A phenylalanine sits in a loop of the target, a nuclear transport factor 2 family protein from Streptomyces, with valine-rich strands and a short helix completing the site. The binder is a nanobody. Every structure and binding outcome described here is computed, and none is measured.

Target sequence: MKPTHEDTVEIARVLALWGHIMDDRELGRLGEVLTEDAEWDGSVFGFEPVVGLESIASVLGADGHASAHHTTNIVVSEGPGDEARVRSKALGVVDGGTVVSVAYADDLRRTADGWRISKRVIQVK

Starting nanobody: QVQLVESGGGLVQAGGSLRLSCTASGYGILVLQMAWYRQAPGKERELVAAISIMRLIKYADSVKGRFTISRDNTKNTVSLQMDSLKPEDTAVYYCNAYVLFEGEDEPEYFWGQGTQVTVSS

Predicted structure:
């Protein structure tokens, strides 16, 4: 699917909402940014890839520490079928003001309720 | 290379608490994950809890709600707060770190020497 300009704006909103959901510990809202069958791959951190909202919420932790996620460098491109490919970066501000930079390789799916992340692969940059 | 310095083990009564600490040090390291494993006599070493540099957290089912893992990214220190301890928590607890060295492509795992935790009934 080739994203329109409007699709690109909505995709950027979904990626930004991810950061707010994470920072505010609103893990019950993950369905607003992920598909039900989403794959989340944090193997760069030594974790196995997980599938589904409940498994993803479990890995993201119920007892998280405050951090600040800032999504940047969003590039949206054509993907197969009803999906778009998205590359972005995130700056995570963690304890003591330490900054960690990651890159995301995402697939997003257009659903009846809007765009949702169907796959996220995390890299350290 | 990488040094892991553990502390906090000991003897405690059932229902008591202990706090384990481990600091990873080395030149040019990025500590992607820190974890606690444990091994009781006659059993295989098992994951207790893990925490990534981005605060992804995993707990073994047997410790959820009783143990809390945390880390200080500026010092590369991981802590395990162990509350409501039970005799079955008795084990040697090992600090583990998943470390990427500057200029390398693949991270490596490093292990501490272990610290004994004994929970008496």
């Amino acid at each position: 699917m080739k994203p329109t300009h409007e699709d690109t704006v909505e995709i950027a909103r979904v990626l930004a909402l991810w950061g707010h959901i994470m920072d505010d510990r609103e893990l019950g809202r993950l369905g607003e940014v992920l598909t039900e069958d989403a794959e989340w791959d944090g193997s760069v951190f030594g974790f196995e890839p997980v599938v589904g909202l409940e498994s993803i919420a479990s890995v993201l932790g119920a007892d998280g520490h405050a951090s600040a996620h800032h999504t940047t460098n969003i590039v949206v491109s054509e993907g197969p079928g009803d999906e778009a490919r998205v590359r972005s970066k995130a700056l995570g501000v963690v304890d003591g003001g330490t900054v960690v930079s990651v890159a995301y390789a995402d697939d997003l799916r257009r659903t009846a309720d809007g765009w949702r992340i169907s796959k996220r692969v995390i890299q350290v940059k | 290379q990488v040094q892991l310095v553990e502390s906090g083990g000991g003897l405690v009564q059932a229902g008591g608490s202990l706090r384990l600490s481990c600091t990873a040090s080395g030149y040019g390291i990025l500590v992607l994950q820190m974890a606690w494993y444990r091994q009781a006599p006659g059993k295989e070493r098992e994951l207790v809890a893990a925490i990534s540099i981005m605060r992804l957290i995993k707990y073994a089912d047997s410790v959820k709600g009783r143990f809390t893992i945390s880390r200080d990214n500026t010092k590369n220190t991981v802590s395990l707060q162990m509350d409501s301890l039970k005799p079955e928590d008795t084990a040697v607890y090992y600090c583990n770190a998943y470390v990427l060295f500057e200029g390398e492509d693949e991270p490596e795992y490093f292990w501490g020497q272990g610290t004994q935790v004994t929970v008496s009934s």

Numbering runs sequentially along each chain, with no antibody scheme, and substitutions always refer to the nanobody. At the start, residues from all three CDR loops gather around that phenylalanine, the target's Phe45. The nanobody's Arg55 forms a salt bridge with the target's Asp95, and Ile57 makes a backbone hydrogen bond with the target's Val59. The starting design is the first lead.

## Candidate 1

What happens with S52Y and Y98R? The predicted loss is large. Ser52 in CDR2 and Tyr98 in CDR3 both lie against the target's Phe45, and with both replaced, no reliable complex emerges. Tyrosine may be too bulky for the serine's place, but neither substitution is tested alone.

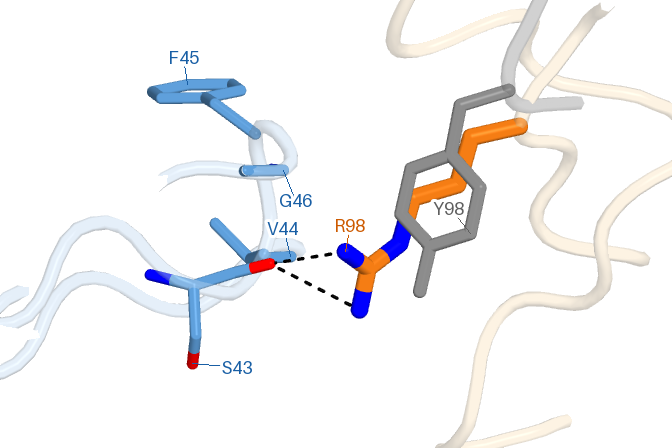
Y98R is shown by the target's Val44, Phe45 and Gly46, with the old side chain gray, the new one orange and target residues blue. Throughout, dashed lines are the polar contacts of just the one model drawn; the description keeps to bonds found in a majority of the models.

## Candidate 2

How do I53W and Y59F fare in CDR2? Predicted binding is improved, and this becomes the current lead. Trp53 keeps isoleucine's contacts with the target's Phe45 and Val100 and extends to Ser101 and Val102, while neighboring Met54 trades the target's Val100 for Ile122. Position 59 has no lasting contact either way, so the broad tryptophan ring covering a hydrophobic strand is the likelier cause.

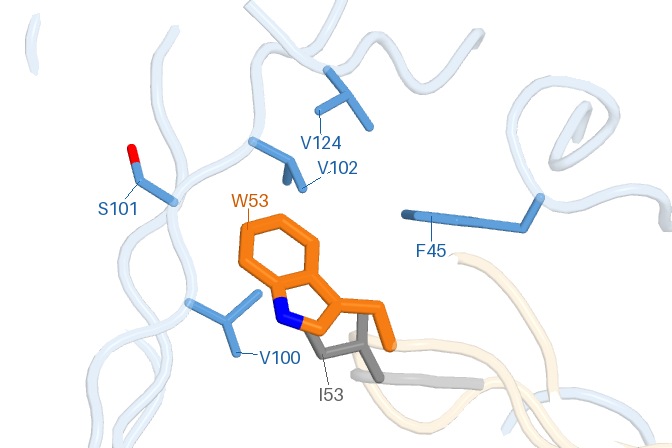
I53W is shown with the target's Phe45, Val100, Ser101 and Val102.

## Candidate 3

What do S52Y and Y98R do alongside Trp53? The candidate ranks far worse, again without a dependable binding position. In the current lead, Ser52 touches both Phe45 and Phe47 of the target, which suggests little room for another ring.

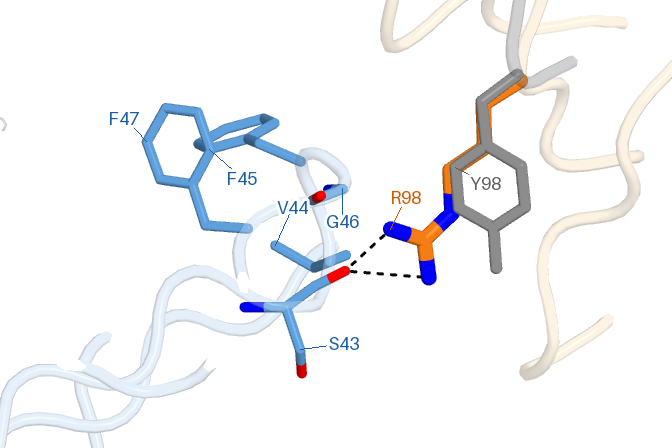
Y98R appears beside the target's Phe45, Gly46 and Phe47.

## Candidate 4

What comes of combining Q33R, R55K and Y98R? Predicted affinity is higher, and all three are carried forward. In CDR1, Arg33 gives up glutamine's hydrogen bond to the target's Phe45 backbone and lies against both Phe45 and Phe47, as suits a flat, positive group among aromatic rings. Lys55 retains the salt bridge, and Arg98 adds a hydrogen bond to the target's Val44 backbone. The credit cannot be divided, but arginine can evidently fit at 98, casting suspicion on S52Y in the earlier losses.

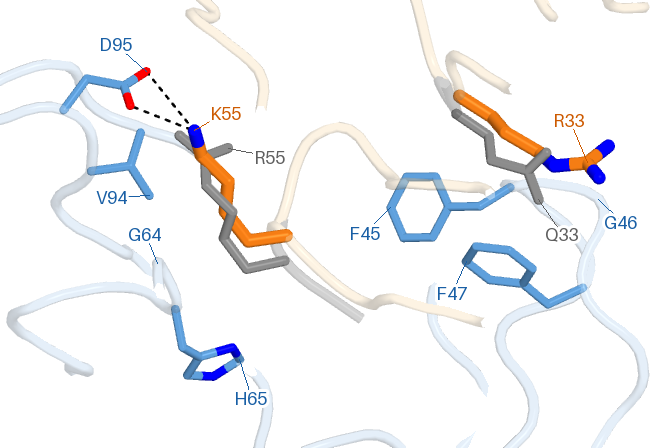
R55K and Q33R are shown with the target's Phe45, Phe47, His65 and Asp95.

## Candidate 5

What follows from I57T with the reversal R98Y? There is a predicted gain, making this the current lead. Thr57 keeps isoleucine's contact with the target's Ala62 and recovers the backbone hydrogen bond to Val59, which the previous lead lacks. Tyr98 still rests on the target's Phe45 and Gly46 but loses the bond to Val44, so that bond seems dispensable. Either substitution could account for the gain.

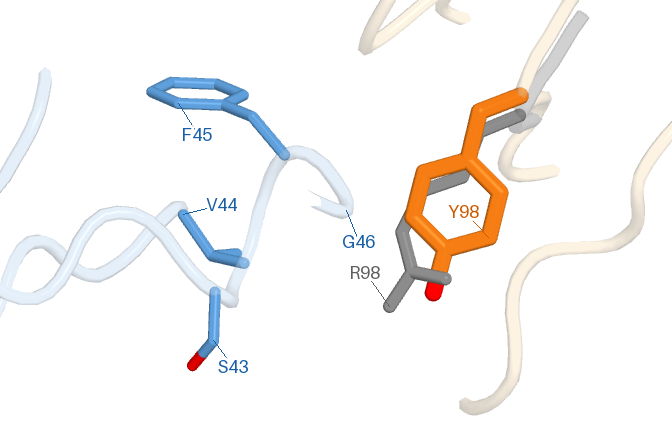
R98Y is drawn with the target's Val44, Phe45 and Gly46.

## Candidate 6

How does CDR2 respond to S52I, W53L and M54V? Predicted binding is sharply reduced, and no convincing complex forms. All three original residues touch the target's Phe45. Isoleucine may crowd position 52, while leucine and valine probably lack the reach of Trp53 and Met54 toward the target's Val102 and Ile122.

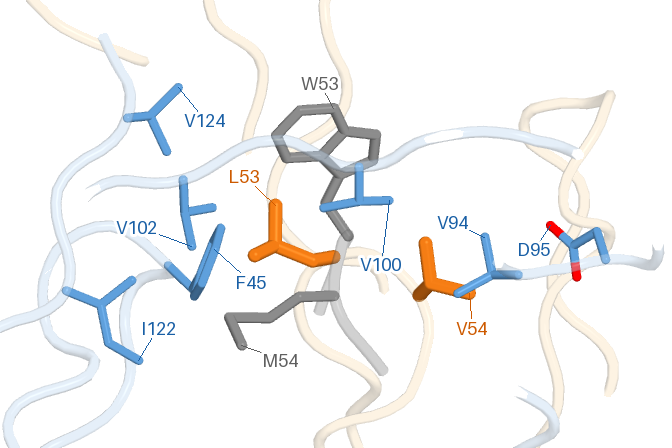
M54V and W53L, laid onto the earlier design's pose, appear with the target's Phe45, Val102 and Ile122.

## Candidate 7

What is the effect of I51T and L56I? The pair ranks worse. Thr51 loses isoleucine's marginal contact with the target's Phe47, while Ile56 meets Phe45 and Phe47 just as leucine does. These small differences do not explain the loss, though altered branching or polarity might affect the shape of CDR2.

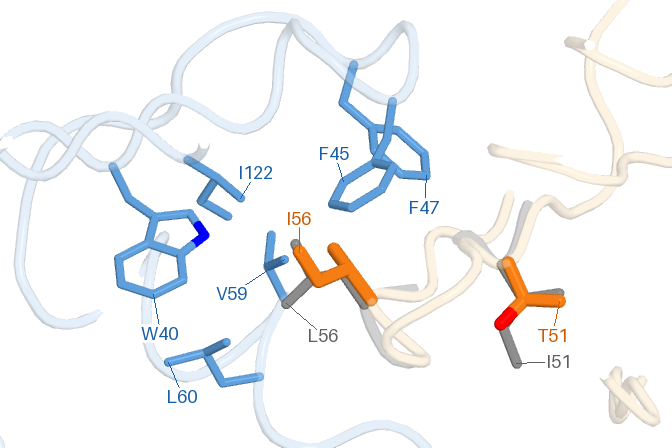
L56I and I51T are shown with the target's Trp40, Phe45 and Phe47.

## Candidate 8

Where do K55M and L56A take the design? They bring a large predicted loss. Met55 stays against the target's His65 and Val94 but, being uncharged, cannot form the salt bridge with Asp95. The framework's Asn73 also loses its hydrogen bond to that aspartate. Ala56 touches the target's Trp40 instead of the two phenylalanines. Both the missing charge and the reduced hydrophobic cover plausibly contribute.

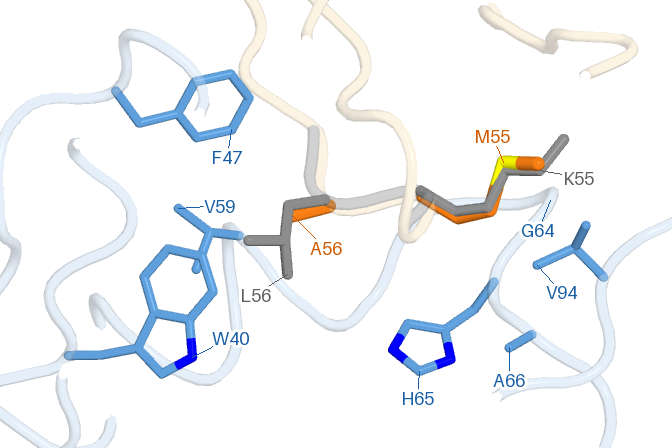
K55M and L56A appear with the target's Trp40, Phe47, His65 and Val94.

## Candidate 9

What about valines at two positions, S52V and M54V? They are predicted to be very damaging, leaving the binding position uncertain. Valine is bulkier than Ser52 beside the target's phenylalanines, yet shorter than Met54, which reaches the target's Val102 and Ile122. Either mismatch could be responsible.

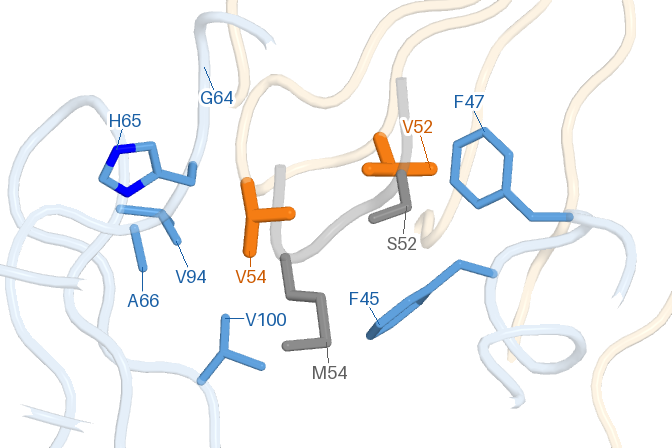
M54V and S52V are drawn with the target's Phe45, Phe47 and Val100.

## Candidate 10

What if R33Q and W53I restore two starting residues? Predicted affinity is much lower. Gln33 regains its hydrogen bond to the target's Phe45 backbone, but Ile53 no longer reaches Ser101 or Val102, and Met54 loses the target's Val102 and Ile122. The recovered bond apparently cannot make up for the lost packing.

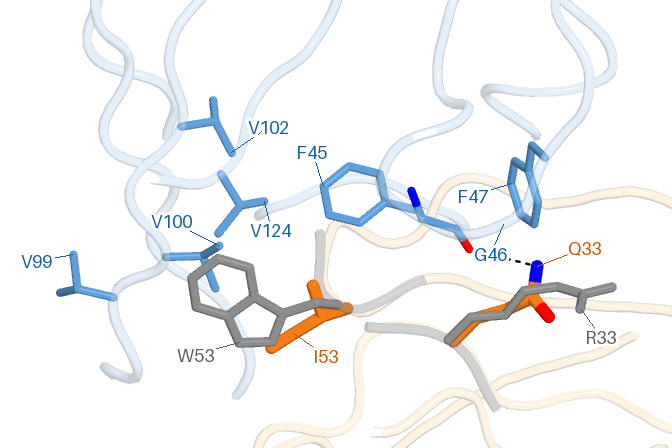
W53I and R33Q are shown with the target's Phe45, Phe47, Val100 and Val102.

## Candidate 11

How do W53M and T57L compare with the current lead? Predicted binding is reduced. Met53 touches the target's Phe45 and Val100 but misses Ser101 and Val102. Leu57 preserves the backbone bond to the target's Val59 while losing Ala62. Hydrophobic character alone does not seem to replace the breadth of tryptophan, although position 57 may share the blame.

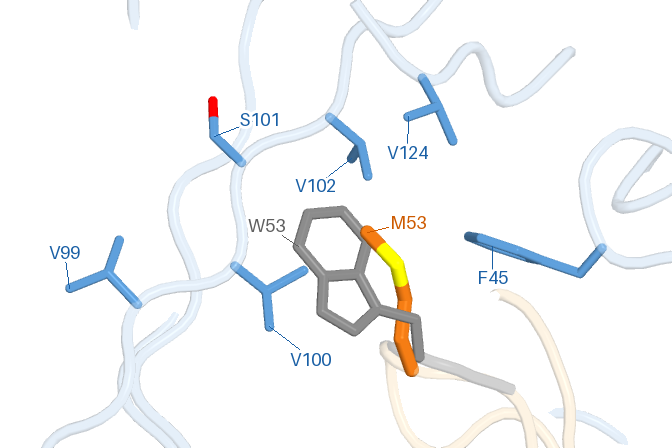
W53M appears with the target's Phe45, Val100, Ser101 and Val102.

## Candidate 12

What results from L32H, I51P and Y98R, one in each CDR? The candidate ranks far worse and yields no trustworthy complex. Histidine brings polarity to where Leu32 meets the target's Phe45 and Val124, and proline may distort the start of CDR2. Both are likelier culprits than Arg98, which an earlier lead accommodates.

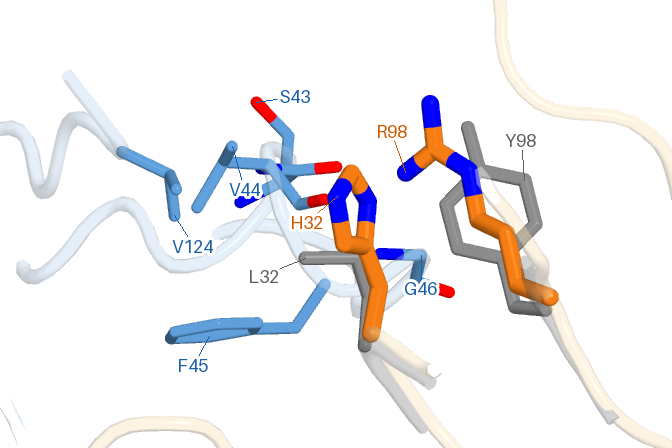
Y98R and L32H, laid onto the earlier design's pose, appear with the target's Phe45, Gly46 and Val124.

## Candidate 13

How does the interface take L30F, R33E and L56I? The predicted loss is severe, with no settled binding position. Leu30 only grazes the target's Val124, whereas Arg33 and Leu56 both lie on Phe45 and Phe47. A negative glutamate is a poor partner for aromatic faces, though the other substitutions may add to the cost.

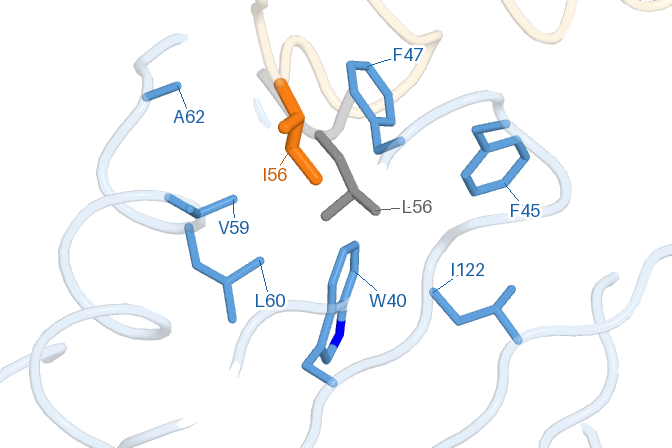
L56I is shown with the target's Trp40, Phe45 and Phe47.

## Candidate 14

What happens under R33I and K55P? Predicted binding falls steeply, and the nanobody cannot be placed reliably. Isoleucine lacks arginine's long, flat contact with the target's phenylalanines. Proline removes the charge that pairs with the target's Asp95 and may also strain CDR2.

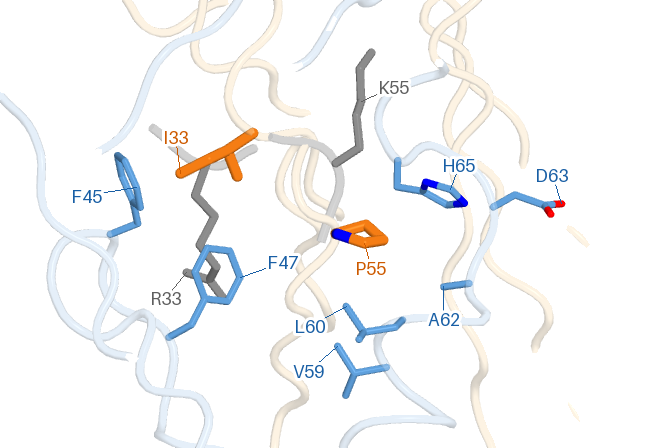
K55P and R33I are drawn with the target's Phe45, Phe47 and His65.

## Candidate 15

What do two histidines, L56H and Y98H, do? They are predicted to be highly damaging. His56 keeps the target's Phe47 and picks up Trp40 and Val59, but leaves Phe45. His98 only brushes the target's Phe45 and Gly46, and Arg33 loses Phe47. The small polar rings seem to cover this aromatic loop less well than leucine and tyrosine.

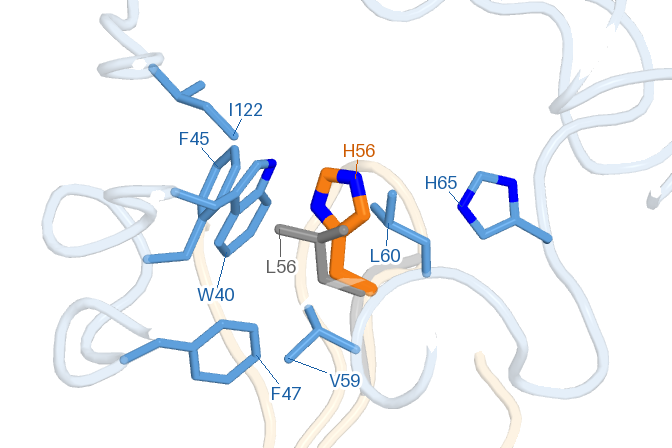
L56H appears with the target's Trp40, Phe45, Phe47 and Val59.

## Candidate 16

What is the outcome of A50W and T57K? Predicted affinity is far lower, and no credible complex emerges. Ala50 already touches the target's Phe47, so tryptophan probably overfills the space. Lysine also puts a long, charged chain where compact Thr57 meets the target's Ala62.

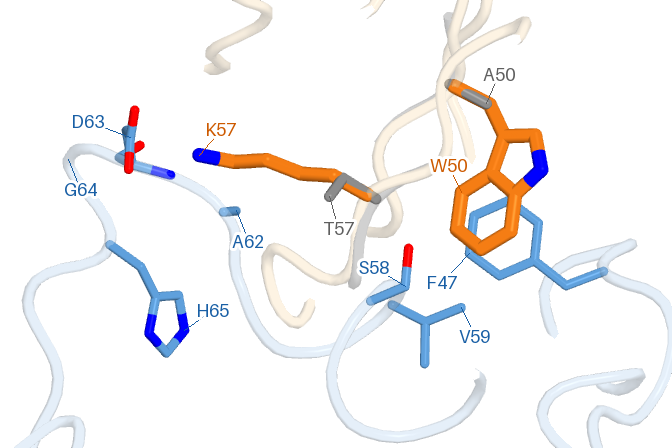
T57K and A50W, laid onto the earlier design's pose, appear with the target's Phe47, Val59 and Ala62.

## Candidate 17

How do the reversals W53I and T57I fare? Together they rank far worse. Ile57 keeps the backbone bond to the target's Val59, trading Ala62 for Gly61. As in candidate 10, Ile53 falls short of the target's Ser101 and Val102, and Met54 loses Val102 and Ile122. The repetition suggests that Trp53 both covers the strand and helps position its neighbor.

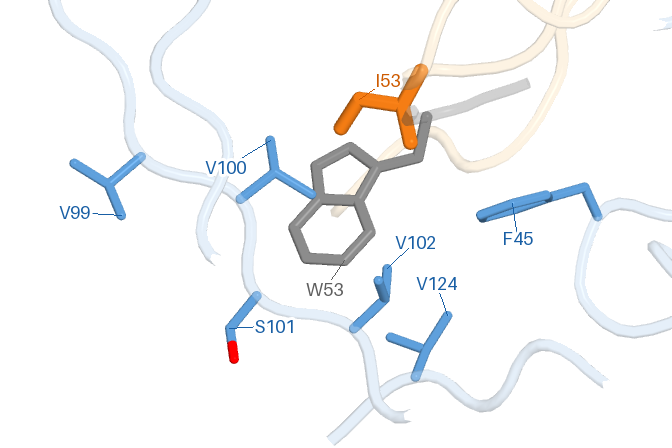
W53I is shown with the target's Phe45, Val100, Ser101 and Val102.

## The resulting design

Candidate 5 is the best overall. It carries Q33R, I53W, R55K, I57T and Y59F, has a confidently predicted interface, and ranks far better than the start.

Final nanobody: QVQLVESGGGLVQAGGSLRLSCTASGYGILVLRMAWYRQAPGKERELVAAISWMKLTKFADSVKGRFTISRDNTKNTVSLQMDSLKPEDTAVYYCNAYVLFEGEDEPEYFWGQGTQVTVSS

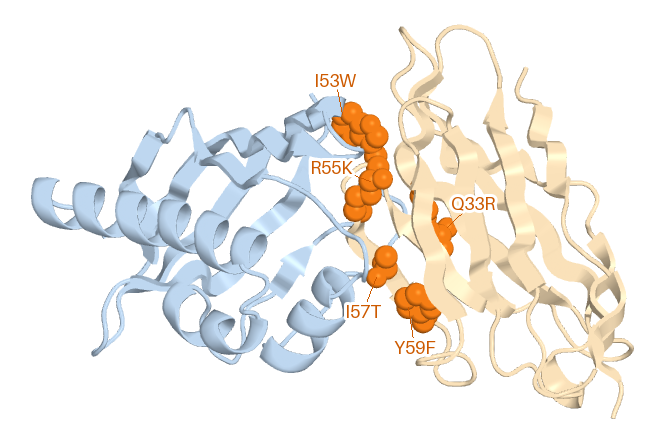
The final complex shows the target in pale blue, the nanobody in pale orange and side chains that differ from the start as orange spheres.

## What this target wants

The predictions favor close cover of the target's Phe45 and Phe47, supplied by the nanobody's Leu32, Arg33, Leu56 and Tyr98, with small residues at 50 and 52. They favor a broad aromatic ring at 53 over the target's Val100 to Val102, and a long hydrophobic chain at 54 reaching Ile122. At the edges, they favor a positive charge at 55 for the target's Asp95 and threonine at 57, with its backbone bonded to the target's Val59.

Candidates rank worse when they add bulk at 50 or 52, shrink 53 or 54, remove the positive charge at 33 or 55, put histidine against the phenylalanines, or introduce proline into CDR2. Because every candidate combines substitutions, these position-by-position preferences remain inferences.